# Refining an antibody Fv against a Chaetomiaceae protein

The surface covered by this antibody was mostly helical, with a patch of aromatic and aliphatic side chains bordered by acidic and basic ones. It belonged to Fffdb596-a682-419e-947d-cf7e28dbb15f, a protein from Chaetomiaceae, and the sequence used may represent a single domain. Every structure and every verdict on binding here came from computation, not from experiment.

Target sequence: MSRRNVLDFADQFVPFVPVAVQAHHLVNHLLQSGCDWGRLYGEALRGWFLANHGSDEERWFDAIISELKWRG

Starting design: VH: QVKLVESGGGVVQPGRSLRLSCEASGFTISKYDIHWVRQAPGKGLEWVAVIPGNGDEKYYADSVKGRFTISRDNSKNTVFMQMDSLRAEDTAVYYCHRYEIDGGQLIPYWGQGTLVTVSS VL: DIQMTQSPSTLSASVGDRVTITCRASQSIGNTLAWYQQKAGKAPKLLIYKASYLASGVPSRFSGSGSETDFTLTISSLQPDDVATYYCQQSYSYTWTFGQGTKVEIK

The two are predicted to dock like this:
Amino acid sequence: MSRRNVLDFADQFVPFVPVAVQAHHLVNHLLQSGCDWGRLYGEALRGWFLANHGSDEERWFDAIISELKWRG
Amino acid sequence: QVKLVESGGGVVQPGRSLRLSCEASGFTISKYDIHWVRQAPGKGLEWVAVIPGNGDEKYYADSVKGRFTISRDNSKNTVFMQMDSLRAEDTAVYYCHRYEIDGGQLIPYWGQGTLVTVSS
Amino acid sequence: DIQMTQSPSTLSASVGDRVTITCRASQSIGNTLAWYQQKAGKAPKLLIYKASYLASGVPSRFSGSGSETDFTLTISSLQPDDVATYYCQQSYSYTWTFGQGTKVEIK
Repeated sequence: MSRRNVLDFADQFVPFVPVAVQAHHLVNHLLQSGCDWGRLYGEALRGWFLANHGSDEERWFDAIISELKWRG
Repeated sequence: QVKLVESGGGVVQPGRSLRLSCEASGFTISKYDIHWVRQAPGKGLEWVAVIPGNGDEKYYADSVKGRFTISRDNSKNTVFMQMDSLRAEDTAVYYCHRYEIDGGQLIPYWGQGTLVTVSS
Repeated sequence: DIQMTQSPSTLSASVGDRVTITCRASQSIGNTLAWYQQKAGKAPKLLIYKASYLASGVPSRFSGSGSETDFTLTISSLQPDDVATYYCQQSYSYTWTFGQGTKVEIK
């Protein structure tokens, strides 16, 4: 099963930078690069479900989801 | 204000087909994963299928693979489930269901269900 | 598919009793486990998600615990309003599965 995820926590998250700022920039970049909104949302949801409760990974995916929902 | 309304249930003979609809209001159906979950009378919940938001890949329970097909018509804001080669064990109330994450909380939405009875 | 096994199938207890329902997954699912309550003729109601998070509006007498393969739903003091069937559900894979259900009754 493919594990490729354009939002992979290990590849994207930078410690000590506000997660909301990072999510804003990544989502903006990916949408401008032509990534489909619905695909990003689905991948972020999957990441959120798989993340351990209270983890930085959970907060990361929550921030991505929030950013996508805000943009519409 | 988020609503899901199922329709298309009825009484059919084994081996026949039926098409269920799940019409969404208050959100754009193509943006979210939409699931079908069924419940036979007096029995437990059984997950049936999912169509991911804008994704091409659909998933089905083993019990319905090859017989059921989930699809979406974005112009009607509706998800369909085509049910072919129906069997008595497919008799159930069929719910469409979605969820969202809001402020770190999981928020589920369920339709009212539509009854499918497969009987001679 | 990931199989979810609930125990017991039926549980009878008195008002005020501590009630415990268990759910076992056929493989590790981390914490991707939800508990639903369903009353006759109604859609399921989410009680717990991610094994231990209480859903909005759910009374604090409900709690969840466990991880990986073994999970527990606890009602600290059973109330008449808690008569229902309870289901666990995994969301680890795209192919969800529910447990077979536990019917809770008042003696």

Binder residues are marked VH or VL and numbered sequentially along each chain, while unmarked residues belong to the target. In each round, a script made replacements in the incumbent, the best design up to that point.

## Round 1: VL Y92I

VL Y92, in CDR-L3, rested against the target's L50. Adding VL Y92I was predicted to leave binding about the same. The isoleucine only grazed R46 and L50, which suggested that the ring's packing contributed little. The starting design remained the incumbent.

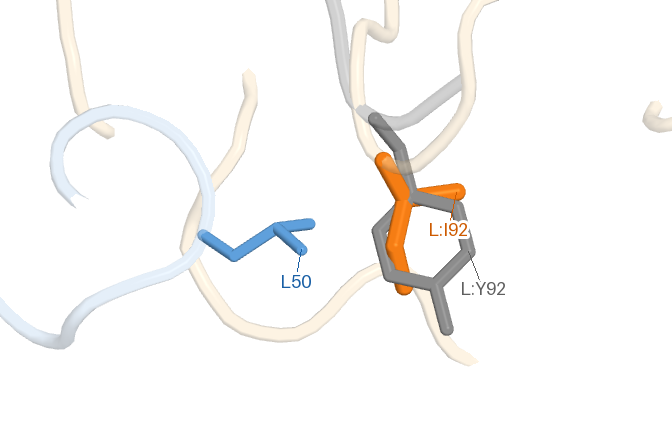
VL Y92I is shown with the old side chain in gray, the new one in orange and target L50 in blue. These views use one predicted model apiece and draw its polar contacts as dashes; the text follows the consensus of the predictions, so the two can differ.

## Round 2: VH G104N

VH G104, in CDR-H3, hydrogen-bonded to D62 through its backbone. Our model estimated that VH G104N boosted binding. Asparagine kept that bond, added hydrogen bonds to W48 and E58, and lay against W48, E58 and D62. An amide can both donate and accept hydrogen bonds, which probably suited this polar edge of the patch. The replacement was carried forward.

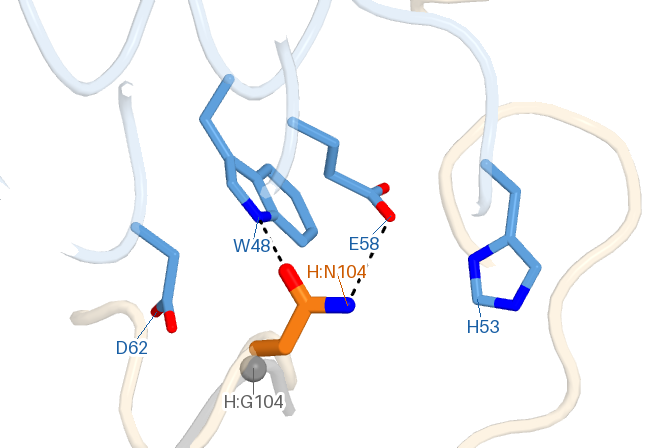
VH G104N is shown with target W48, H53, E58 and D62.

## Round 3: VH D56R + VL K50W

VH D56, in CDR-H2, only brushed R39. VL K50, in CDR-L2, formed a salt bridge with E58, hydrogen-bonded to the backbone of W48 and A51, and lay along W48 and F49. Against the incumbent, VH D56R + VL K50W was computed to bind far more weakly.

The variant could not be placed reliably on the target, so its contacts were unknown. Losing the lysine's polar network was a plausible cause, although an arginine near R39 could also have been repelled. Both replacements were dropped.

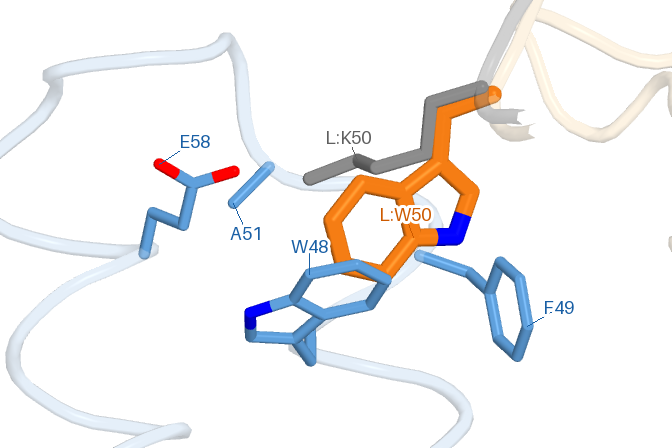
VL K50W is shown with target W48, F49, A51 and E58, with the variant superimposed on the earlier design's pose.

## Round 4: VL Y53R

VL Y53, in CDR-L2, leaned on the target's loop residue H53. Introduced into the incumbent, VL Y53R produced a predicted gain in binding. Arginine kept the packing and hydrogen-bonded to H53, as the tyrosine had done in the starting design but no longer did. Its flexible side chain may have reached a better bonding geometry. This variant became the incumbent.

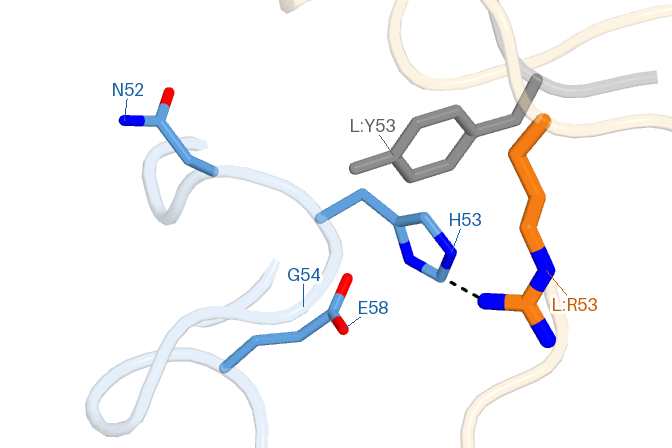
VL Y53R is shown with target N52, H53, G54 and E58.

## Round 5: VL G30R

VL G30, in CDR-L1, had no lasting contact with the target. With VL G30R added, binding was expected to be essentially no different. The arginine reached L50 and hydrogen-bonded to its backbone. The cost of ordering a long side chain may have cancelled the benefit, and the incumbent stood.

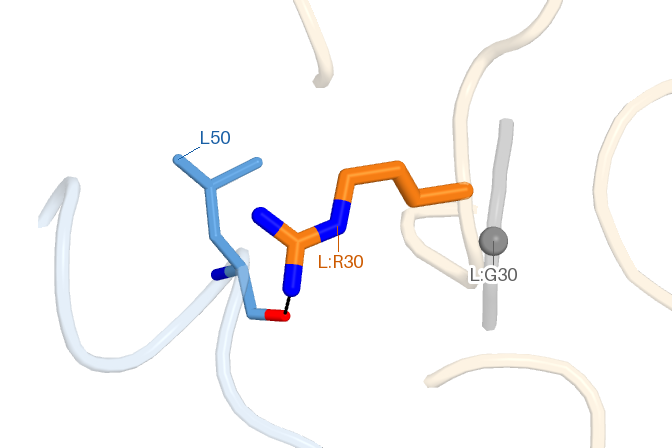
VL G30R is shown with target L50.

## Round 6: VL S91L + VL W96Y

In CDR-L3, VL S91 touched F49, while VL W96 made no consistent target contact. Our model estimated that VL S91L + VL W96Y strengthened binding, and both were kept.

The leucine sat against F49 and the tyrosine skimmed it. Elsewhere, VH Y32 gained packing with W37 and VH E100 with K69, while VH Y99 lost L45. Leucine was probably a better partner than a small polar serine for a phenyl ring, but neither replacement was tested alone.

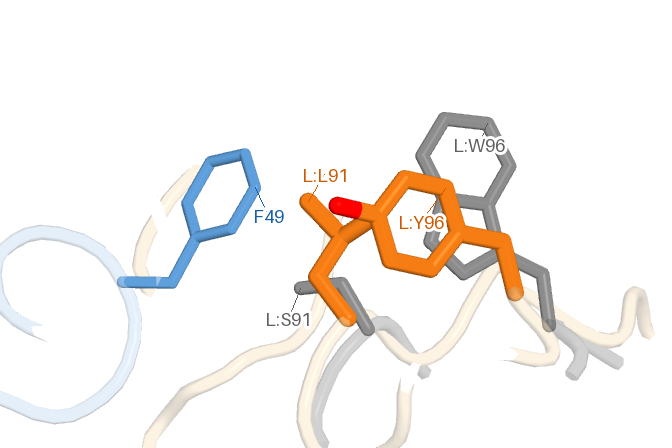
VL S91L + VL W96Y is shown with target F49.

## Round 7: VH Y99V + VL Y94W

VH Y99, in CDR-H3, pressed against F49, and VL Y94, in CDR-L3, against R46. Compared with the incumbent, VH Y99V + VL Y94W gave weaker modelled binding.

The tryptophan spread across R3, G42 and R46, but the valine lost F49 and only grazed Y41 and L45. VH E100 also lost its packing with K69. Removing an aromatic partner from F49 may have outweighed the tryptophan's wider reach, though either replacement could have been responsible. Neither was retained.

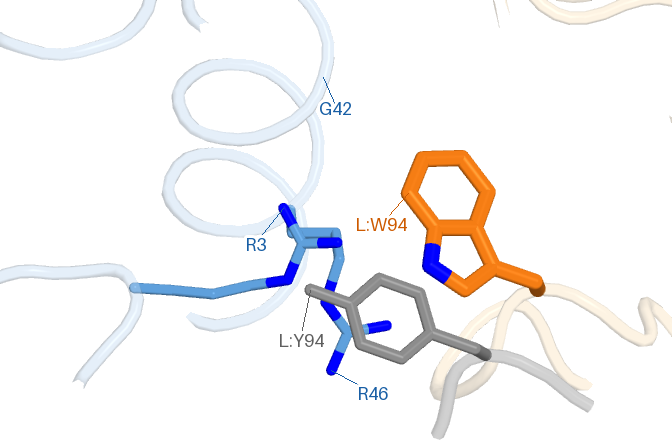
VL Y94W is shown with target R3, G42 and R46.

## Round 8: VH N104I

VH N104 hydrogen-bonded to W48 and E58 and, through its backbone, to D62. Placed in the incumbent, VH N104I produced a large loss in predicted binding. Isoleucine kept only a faint contact with W48, and the salt bridge between VH D102 and K69 disappeared. A branched, nonpolar side chain probably fitted poorly beside the target's carboxylates and disturbed the loop. Asparagine stayed.

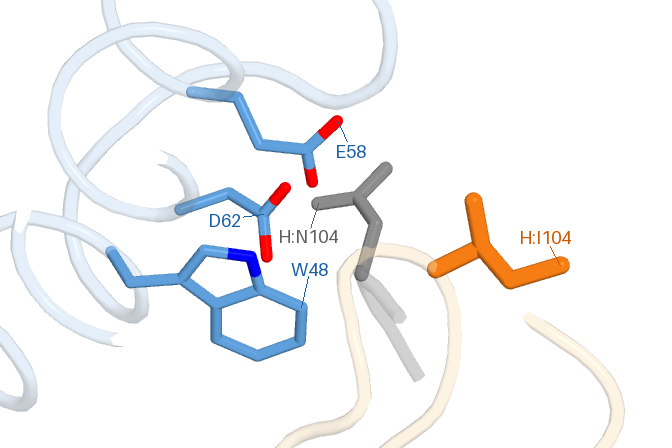
VH N104I is shown with target W48, E58 and D62.

## Round 9: VL S93Q

VL S93, in CDR-L3, made glancing contact with R46. Adding VL S93Q was predicted to make little difference to binding. The longer glutamine touched R46 just as lightly, suggesting a peripheral position, and it was not adopted.

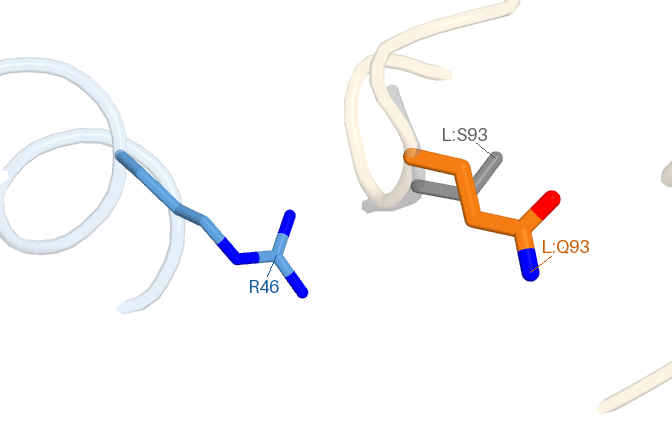
VL S93Q is shown with target R46.

## Round 10: VH S30H + VH N54Y

VH S30, in CDR-H1, had no regular partner on the target, while VH N54, in CDR-H2, lay against R39. Our model estimated that VH S30H + VH N54Y left binding about unchanged. The histidine found no partner either, and the tyrosine covered D36 as well as R39. Extra bulk apparently offered little in this charged region, and the incumbent was retained.

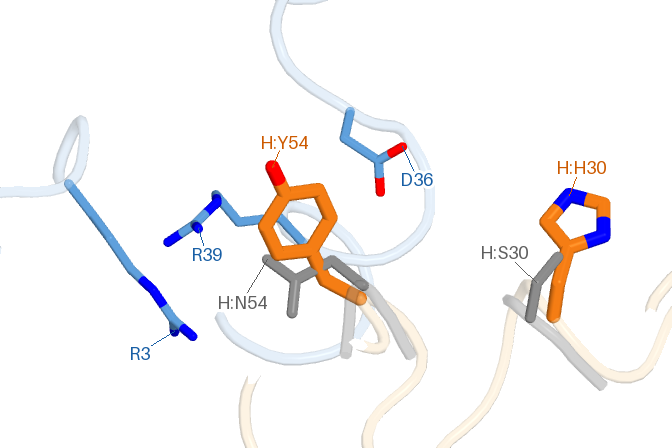
VH S30H + VH N54Y is shown with target R3, D36 and R39.

## Round 11: VH D33L + VL Y96F

VH D33, in CDR-H1, lightly touched G42, as VL Y96 did F49. Relative to the incumbent, computed binding with VH D33L + VL Y96F was weaker, and the pair was discarded.

Leucine settled against L45 and phenylalanine against F49. VL K50 also gained packing with E58, and VL Y94 a hydrogen bond to the G42 backbone. These added contacts did not explain the loss, although the removed polar groups might have supported the antibody's own loops.

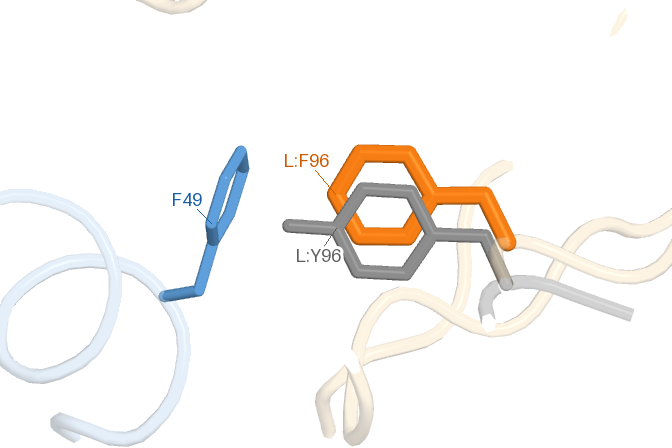
VL Y96F is shown with target F49.

## Round 12: VH N54D + VH I101V

VH N54 still rested on R39. VH I101, in CDR-H3, nestled among L45, W48 and I65, with its backbone hydrogen-bonded to K69. Introduced into the incumbent, VH N54D + VH I101V produced a gain in modelled binding, and both were carried forward.

Valine preserved the isoleucine's contacts. Aspartate touched D36 and R39 and formed a salt bridge with R3. That bridge plausibly outweighed repulsion from nearby D36, but the valine's share could not be separated.

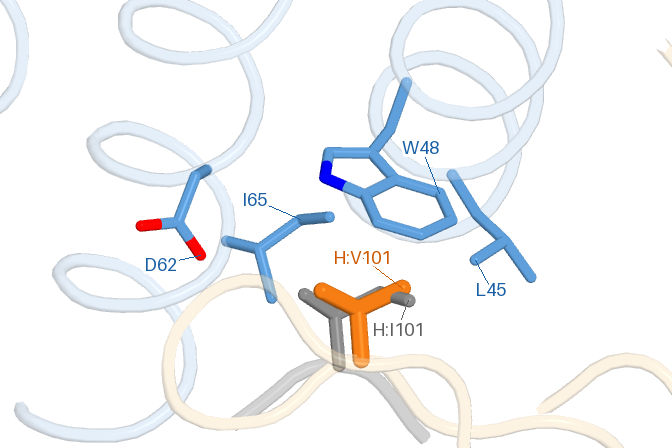
VH I101V is shown with target L45, W48, D62 and I65.

## Round 13: VH N104G + VH L106V

In CDR-H3, VH N104 bonded to W48, E58 and D62, and VH L106 lay over W48 and F49. Adding VH N104G + VH L106V was expected to make binding weaker. Valine still met both rings, but glycine merely brushed W48 and D62. The missing hydrogen bonds were the likelier cause, in line with round 2. The incumbent stood.

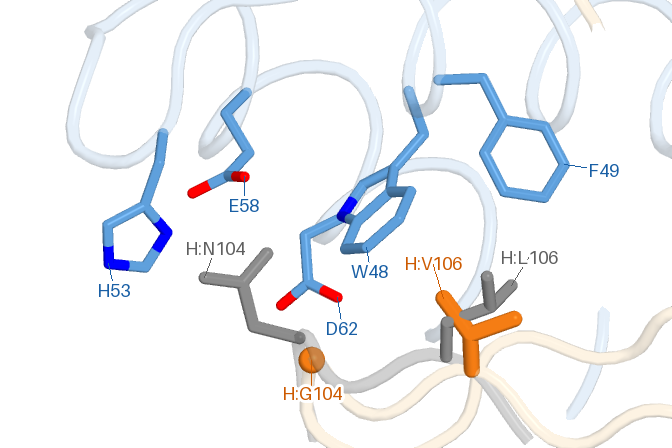
VH N104G + VH L106V is shown with target W48, F49, H53, E58 and D62.

## Round 14: VH G53A + VH N104G

VH G53, in CDR-H2, skimmed D36 and G38, while VH N104 held its bonds to W48, E58 and D62. Our model estimated that VH G53A + VH N104G diminished binding, so neither was kept.

Alanine rested on G38, and glycine retained only the backbone bond to D62. New hydrogen bonds joined the VH V101 backbone to Y41 and VL K50 to the F49 backbone, while VH D54 lost touch with D36 and R39. Once again, the absent amide seemed the most likely cost.

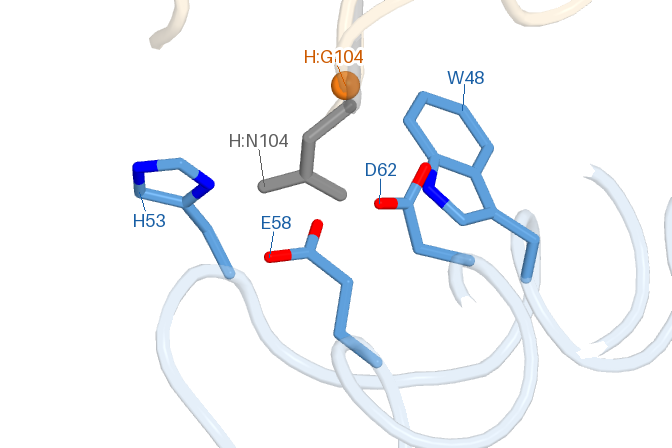
VH N104G is shown with target W48, H53, E58 and D62.

## Round 15: VH D33T + VH E100Q

VH D33 grazed G42, and VH E100, in CDR-H3, formed a salt bridge with K69. Against the incumbent, VH D33T + VH E100Q was predicted to bind more weakly.

Threonine made no persistent contact, glutamine only brushed Y41 and K69, and the charge of VH D54 no longer sat near D36. The lost salt bridge was a likely cause. However, both variants that replaced VH D33 fared worse, so that aspartate may also have mattered. The pair was dropped.

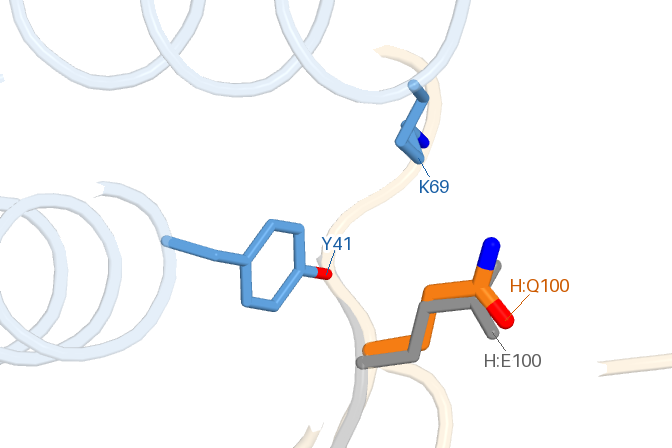
VH E100Q is shown with target Y41 and K69.

## The resulting design

The best design overall was the incumbent from round 12, carrying VH N54D + VH I101V + VH G104N + VL Y53R + VL S91L + VL W96Y. Its predicted binding was far better than that of the starting design, and its interface was modelled with confidence.

Final design: VH: QVKLVESGGGVVQPGRSLRLSCEASGFTISKYDIHWVRQAPGKGLEWVAVIPGDGDEKYYADSVKGRFTISRDNSKNTVFMQMDSLRAEDTAVYYCHRYEVDGNQLIPYWGQGTLVTVSS VL: DIQMTQSPSTLSASVGDRVTITCRASQSIGNTLAWYQQKAGKAPKLLIYKASRLASGVPSRFSGSGSETDFTLTISSLQPDDVATYYCQQLYSYTYTFGQGTKVEIK

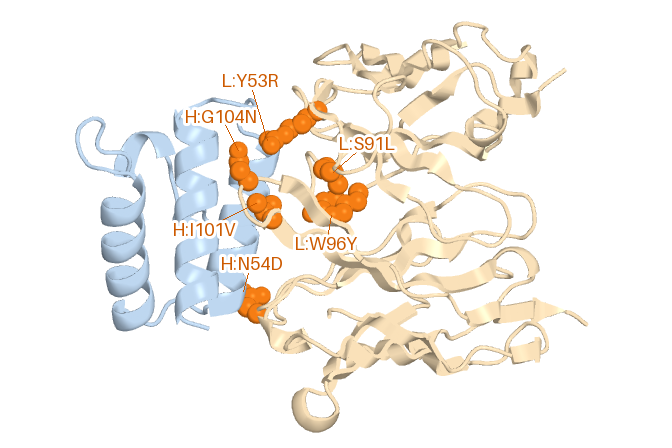
The whole final complex is shown with the target in pale blue, the binder in pale orange and the side chains that differ from the start as orange spheres.

## What this target wanted from a binder

The predictions favored nonpolar cover over L45, W48, F49 and I65, supplied by aliphatic side chains at VH 101, VH 106 and VL 91 and tyrosines at VH 99 and VL 49.

Around that patch, they favored matched polar partners. The clearest was asparagine at VH 104, bonding to W48 and E58, followed by arginine at VL 53 facing H53. The best design also paired lysine at VL 50 with E58, acids at VH 100 and VH 102 with K69, and aspartate at VH 54 with R3, although none of these was tested alone.

The predictions argued against glycine and especially isoleucine at VH 104. Paired replacements also cautioned against putting a bulky aromatic at VL 50, shrinking VH Y99, or neutralizing VH E100 or VH D33. Larger side chains at the margins, such as VL 30 and VL 93, brought no predicted benefit.